# Shaping a minibinder for a fungal lectin domain

The starting design is a 70-residue minibinder that rests its second helix against the ricin B-type lectin domain of probable alpha-galactosidase A from Aspergillus fumigatus.

Target sequence: CSTVIPTGIVFNTASGNCLTDENGERVGFEACRGSETQIWQVSELGYLRPLSRTSHCLTGGSQASVQLCTEQKNQQWAYAITGILKNEHTEMCLTEGTGISQCGFERDSQVFGLPSGVDIKP

Starting binder: INIIEILEKILEKLKDSKEGVYFEIIEVEKDTEINEIIKETQKDYYTARYLYLATAIEILEYIIEILKEA

The predicted pose of the binder on its target:
């Protein structure tokens, strides 16, 4: 049904590591273990909420973080068919290692698999 | 610059990518101890990429065929 929210891991296709809600406002990539800190709900508008803290959203700025959801553009992410996750405010890409950096077409650290049903943006 | 040669090089890269994605699907399906949520996400991702690559290859092969006969 249209009310089912895509839910699952966000994994880097090169490393196999999962986007992980860490302590405080930290977010990183760790070996996938299937815990609620690594399971994300992806809304139609592109907000990513970890199951460990569903009031919080993946947030892009000078670095990636997990912060209370404000539903602002810095918490909206566009998922492209190439596998990149682009922040709607900074226009930079989620990146394993650095957290967020300028988007590159063939950068392995910026290519992610997301749950089935997530909308593809141009 | 030869457009057909460029397109054939791209086709080769697409075919290599498709083969790699196929092996990823096989590896995910073989793993019987992987967490179900992880397996489901990975399988769906690679299955979708396989289909996208197959379609792109078919279209590009058709384009190249037309160009060679022109």

The helix lies across target loops. Binder Ile37 and Ile38 sit by target Ile39 and Ile9, binder Thr41, Gln42, Tyr45 and Tyr46 gather around target Phe11, and binder Arg49 and Tyr52 reach target Ile81. All structures here are computer models, and the effects on binding are predicted from them, not measured.

Each mutant is made from the best design so far and compared with it. Mutations always refer to the binder.

## I38F and Q42M

Binder Ile38 touches target Ile9, Cys32, Arg33 and Gly34, while binder Gln42 meets target Phe11. What happens with an aromatic ring at the first position and a nonpolar chain at the second?

Result: Predicted affinity falls. The binder cannot be placed reliably, so contacts offer no explanation.

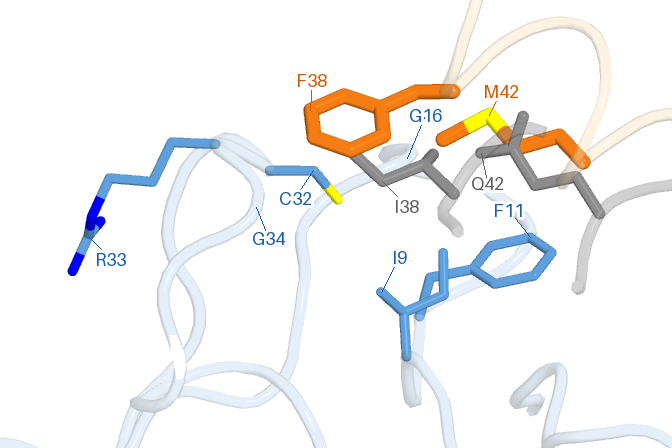
I38F and Q42M near target Ile9, Phe11 and Arg33, with old side chains gray, new ones orange and target residues blue. Dashes in these pictures mark polar contacts in a single prediction; the text goes by what most predictions agree on, which may be fewer bonds.

## Q42M and Y45R

Binder Tyr45 lies against target Phe11, Thr13 and Gly113. Can a flexible, charged arginine replace it while methionine replaces the neighboring glutamine?

Result: The pair is disfavored by the calculation and has no dependable pose. Losing the ring may cost packing that these two mutations do not restore.

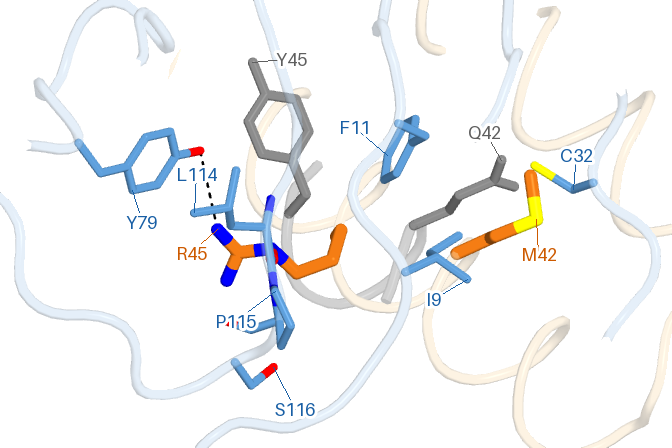
Y45R and Q42M with target Phe11, Leu114 and Pro115.

## I37W

Binder Ile37 rests on target Gly8 and Ile39. How does the much larger tryptophan fare here?

Result: It scores below the starting design. Its placement is uncertain, but the rigid ring may be too bulky for this spot.

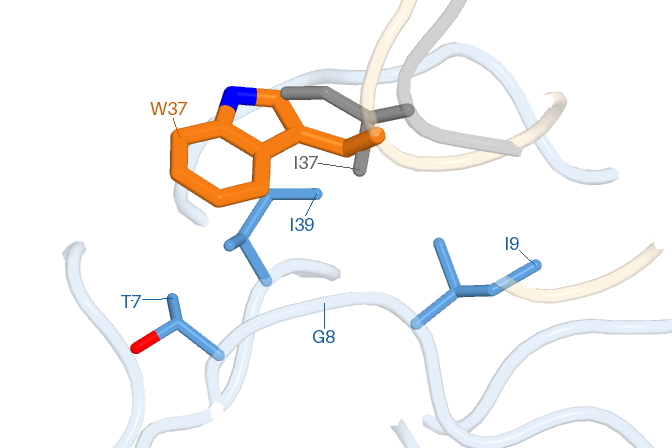
I37W beside target Gly8, Ile9 and Ile39.

## N35P, Q42M, Y46M and Y52R

Binder loop residue Asn35 grazes target Arg33 and Gly34. Binder Gln42 and Tyr46 share target Phe11, and binder Tyr52 covers target Ile81. What if all four change?

Result: The combination is predicted to diminish binding. With no trustworthy pose, the loss cannot be traced to any one mutation.

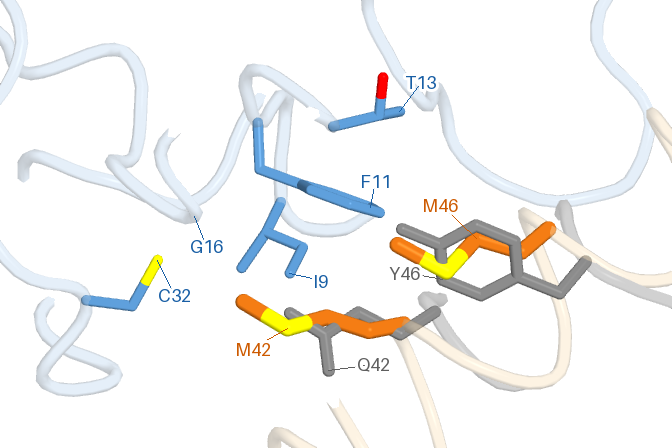
Q42M and Y46M near target Phe11, Thr13 and Gly16.

## N35P and Y45R

Proline restricts the binder loop where asparagine brushes target Arg33, and arginine replaces a tyrosine on target Phe11. Does this pairing help or hurt?

Result: It is predicted to be damaging, and the modelled arrangement is too uncertain to show why.

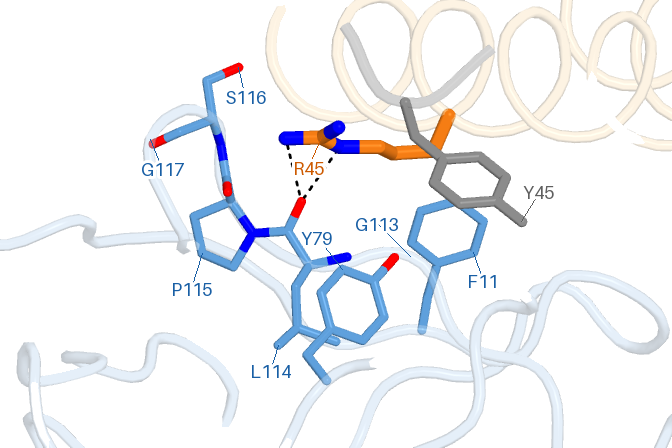
Y45R among target Phe11, Gly113, Leu114 and Pro115.

## E24K and Q42M

Glu24, on the binder's first helix, has no consistent target contact. What follows from reversing its charge while replacing the glutamine on target Phe11 with methionine?

Result: The calculation disfavors this mutant and finds no convincing way to seat it.

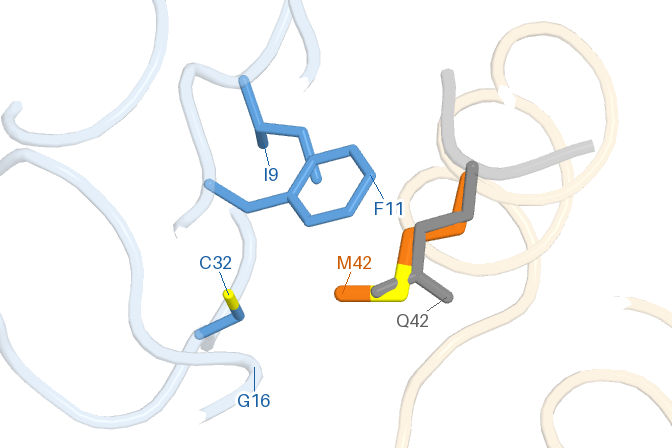
Q42M with target Ile9, Phe11, Gly16 and Cys32.

## N35D

Aspartate keeps the shape of binder Asn35 but brings a negative charge to its light contact with target Arg33 and Gly34. How does that play out?

Result: Predicted affinity drops. A salt bridge might seem plausible, but no reliable pose supports one.

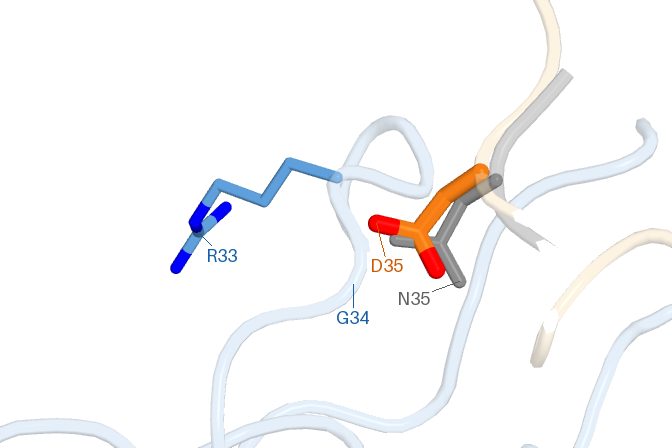
N35D next to target Arg33 and Gly34.

## T41M and Y45M

Binder Thr41 touches target Ile9 and, like binder Tyr45, target Phe11. Do two methionines suit this hydrophobic patch?

Result: The mutant scores below the starting design, with its position unresolved. Offering nonpolar side chains is apparently not enough.

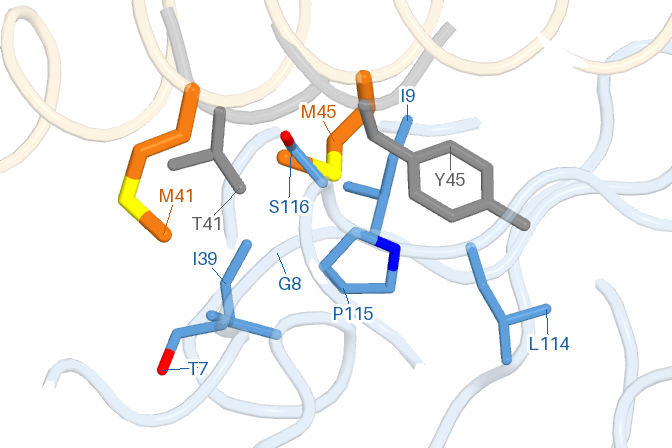
Y45M and T41M near target Ile9, Ile39 and Leu114, with the old binder laid onto the new pose.

## I38V, Y45K, Y46M and A48G

These mutations shorten the isoleucine on target Ile9, replace both tyrosines on target Phe11, and put glycine at binder Ala48, which has no regular partner. What is the net effect?

Result: The set is predicted to diminish binding, and no clear pose emerges. Reduced packing and glycine's tendency to loosen helices could both contribute.

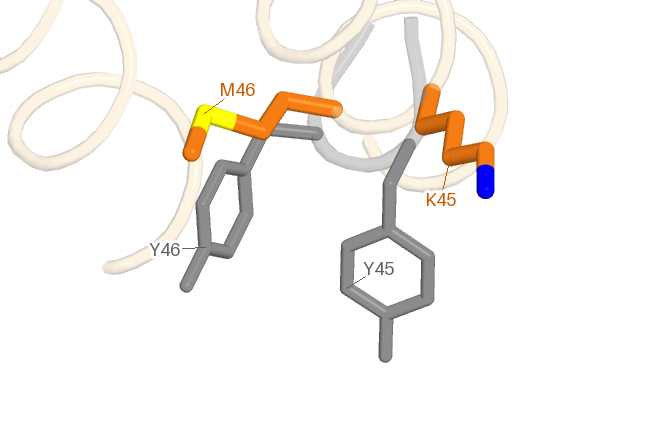
Y45K and Y46M, with the old binder laid onto the new pose and no target residue close enough to draw.

## I37M

Methionine is about the size of binder Ile37, but unbranched. Can it take over against target Gly8 and Ile39?

Result: The swap is disfavored by the calculation, and its geometry is uncertain. Since tryptophan also loses, isoleucine's compact, branched shape may matter.

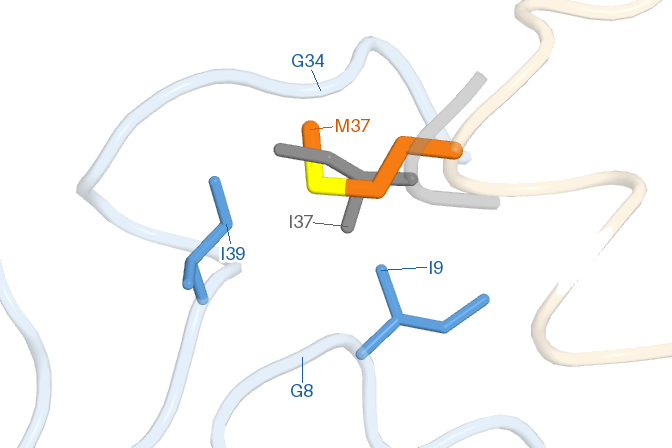
I37M beside target Gly8, Ile9 and Ile39.

## I38T and Y46L

A small polar threonine replaces the isoleucine on target Ile9 and Cys32, and leucine replaces a tyrosine on target Phe11. Which way does the prediction move?

Result: Predicted affinity falls. Both side chains shrink and may cover less surface, though there is no firm pose to check.

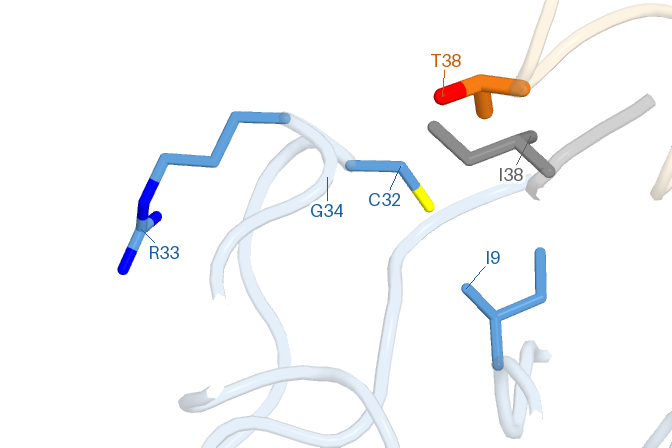
I38T with target Ile9, Cys32, Arg33 and Gly34.

## I38K and Q42M

What if lysine replaces the isoleucine touching target Ile9 and Arg33, while methionine replaces the glutamine on target Phe11?

Result: The pair is predicted to be damaging. No placement is dependable, but a positive charge seems poorly matched to a hydrophobic spot beside an arginine.

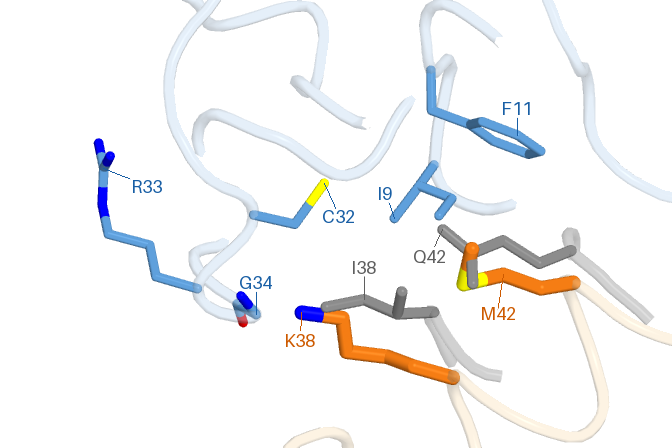
I38K and Q42M near target Ile9, Phe11 and Arg33.

## E24K, Q42M, Y45R and Y46M

Binder Gln42, Tyr45 and Tyr46 all touch target Phe11, while binder Glu24 lacks a steady partner. What happens when they change together?

Result: Predicted affinity rises sharply, and this becomes the best design so far.

The binder shifts. Its Met42, Arg45 and Met46 all contact target Phe11 and reach target Gly16, Gly113 and Thr13, respectively. Some old contacts go, including that of binder Ile38 with target Ile9. The first helix now joins in: binder Lys24 hydrogen-bonds to the backbone of target Ala14 and Ser15, and binder Ile10 and Lys13 meet target Phe105.

Flexible chains around the target ring may allow a pose that engages both helices. Each mutation has also appeared in a losing mutant, so the credit belongs to the combination.

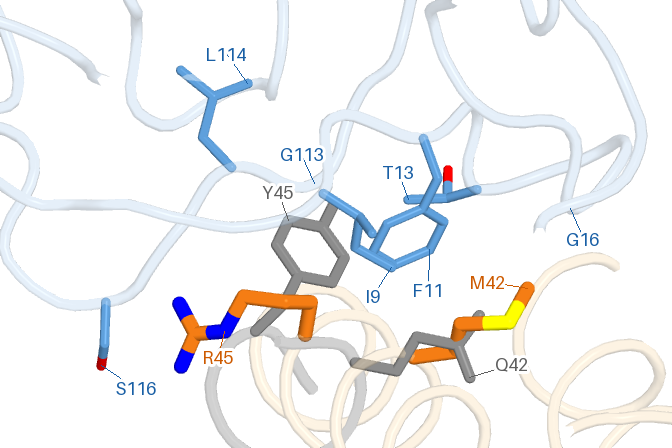
Y45R and Q42M with target Phe11, Gly16 and Gly113.

## I38F

In the new pose, binder Ile38 touches target Cys32 and Arg33. How does phenylalanine do in this setting?

Result: It scores below the best design so far and is set aside. The ring reaches target Ile9, Gly34 and Ile39, but binder Lys13 and Leu14 lose target Phe105. The local packing may come at the first helix's expense.

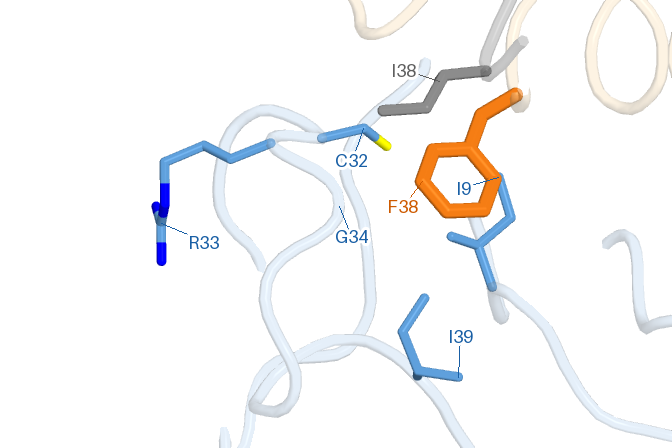
I38F among target Ile9, Arg33, Gly34 and Ile39.

## I38F and Y52R

Binder Tyr52 lies on target Ile81 and Thr82. What if it becomes arginine while phenylalanine replaces the isoleucine by target Cys32 and Arg33?

Result: The pair is slightly favored by the calculation, and both mutations are carried forward.

Binder Arg52 hydrogen-bonds to the backbone of target Thr82 and forms a salt bridge with target Glu106. Binder Phe38 has the same partners as in the previous mutant, and some first-helix contacts with target Phe105 are again lost. Only Y52R separates the two mutants, so its polar contacts probably offset the cost of I38F.

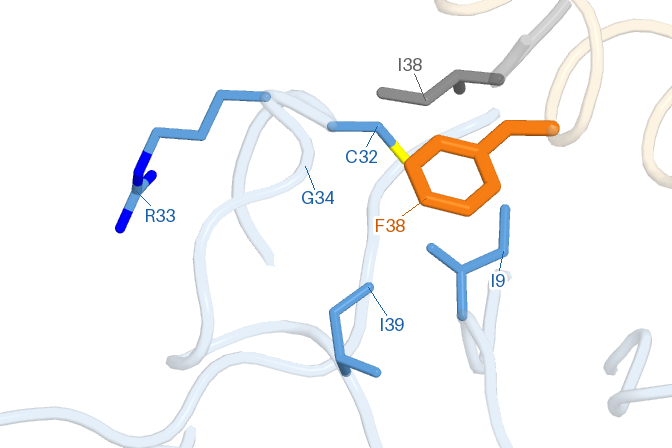
I38F beside target Ile9, Gly34 and Ile39.

## N35P

Binder Asn35 now has no lasting contact with the target. What does proline alone do in this loop?

Result: It is predicted to boost binding and is kept. Binder Pro35 rests against target Arg33, which also gains a salt bridge with binder Glu33. Proline may hold the loop in a suitable shape, a benefit that was absent or outweighed in the earlier combinations.

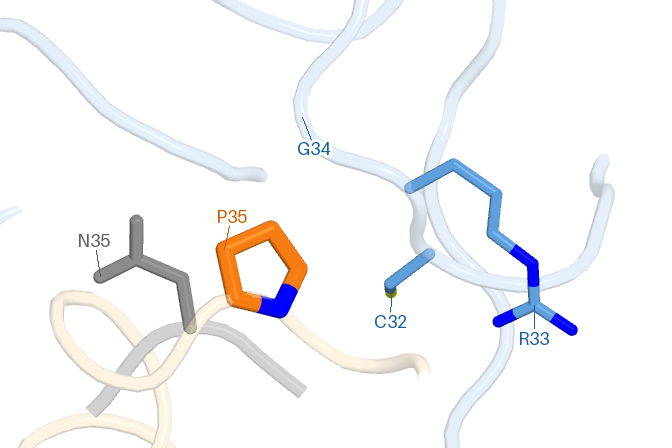
N35P with target Cys32, Arg33 and Gly34.

## T41I and M42Q

Binder Thr41 only skims target Phe11 and Leu114, whereas binder Met42 nestles against target Ile9, Phe11 and Gly16. Can the polar and nonpolar positions trade places?

Result: Predicted affinity falls steeply, and the binder has no credible pose. Losing methionine's packing is a likely cause, but the bulkier isoleucine may share the blame.

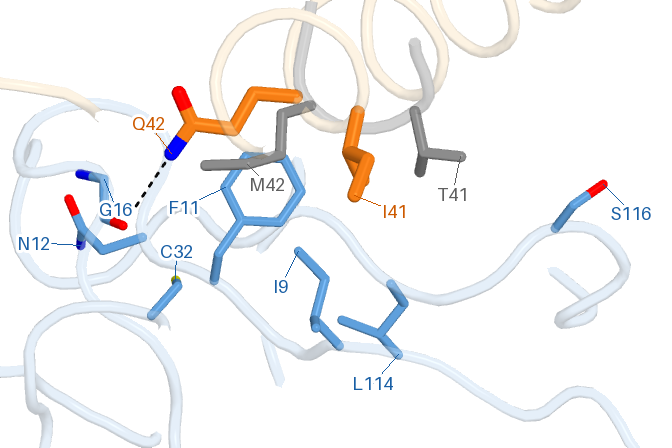
M42Q and T41I near target Ile9, Phe11, Gly16 and Leu114.

## E33D and R49L

Binder Glu33 pairs with target Arg33. Binder Arg49 forms salt bridges with target Glu106 and Asp108 and touches target Val111. What comes of a shorter acid and an uncharged leucine?

Result: The mutant scores below the best design so far. The pose shifts, binder Asp33 holds no steady contact, and binder Leu49 settles on target Thr82. Lost salt bridges probably explain the decline, though the two mutations cannot be separated.

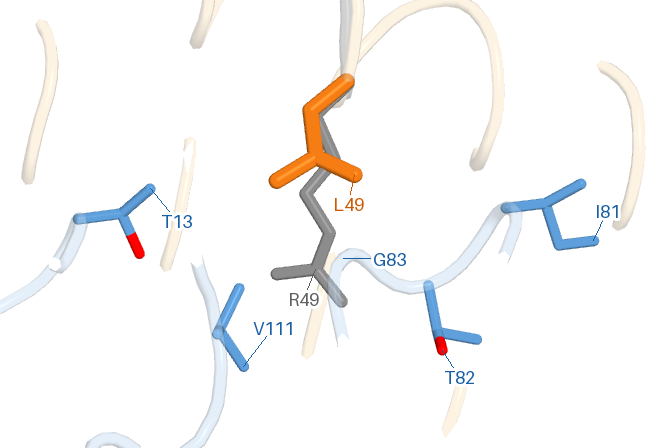
R49L near target Ile81, Thr82 and Val111, with the old binder laid onto the new pose.

## What this target wants from a binder

The best design overall carries E24K, N35P, I38F, Q42M, Y45R, Y46M and Y52R. Its predicted affinity is far above that of the start, and its interface is modelled with confidence.

Final binder: INIIEILEKILEKLKDSKEGVYFKIIEVEKDTEIPEIFKETMKDRMTARYLRLATAIEILEYIIEILKEA

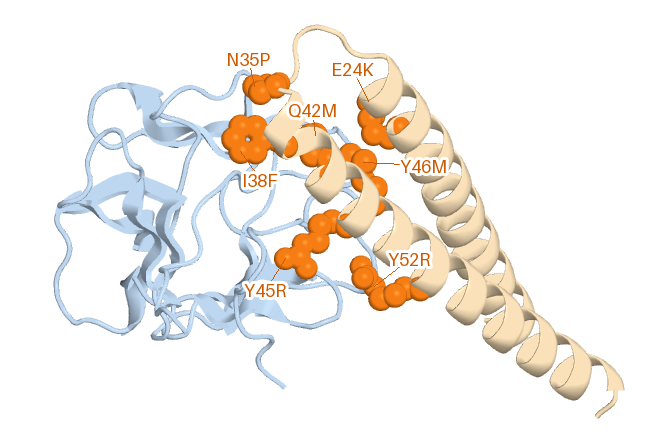
The final complex, with the target pale blue, the binder pale orange and side chains that differ from the start as orange spheres.

The predictions favor long, flexible side chains around target Phe11: methionines at binder positions 42 and 46, and an arginine at 45 that also hydrogen-bonds to the backbone of target Leu114 and Pro115. These are favored as a group with binder Lys24, which reaches the backbone of target Ser15.

Around that center, they favor complementary charges. Binder Arg49 and Arg52 face the acidic patch of target Glu106 and Asp108, while binder Glu33 and Pro35 meet target Arg33. Binder Leu14 and Ser17 add packing and a hydrogen bond from the first helix. Binder Phe38 covers target Ile9 and Ile39, but comes out ahead only alongside Y52R.

The calculations argue against replacing binder Ile37 with tryptophan or methionine in the starting pose, and against combinations that remove binder Met42 or the flanking salt bridges. They also caution against discarding a mutation after one loss, because its predicted value can depend on what changes with it.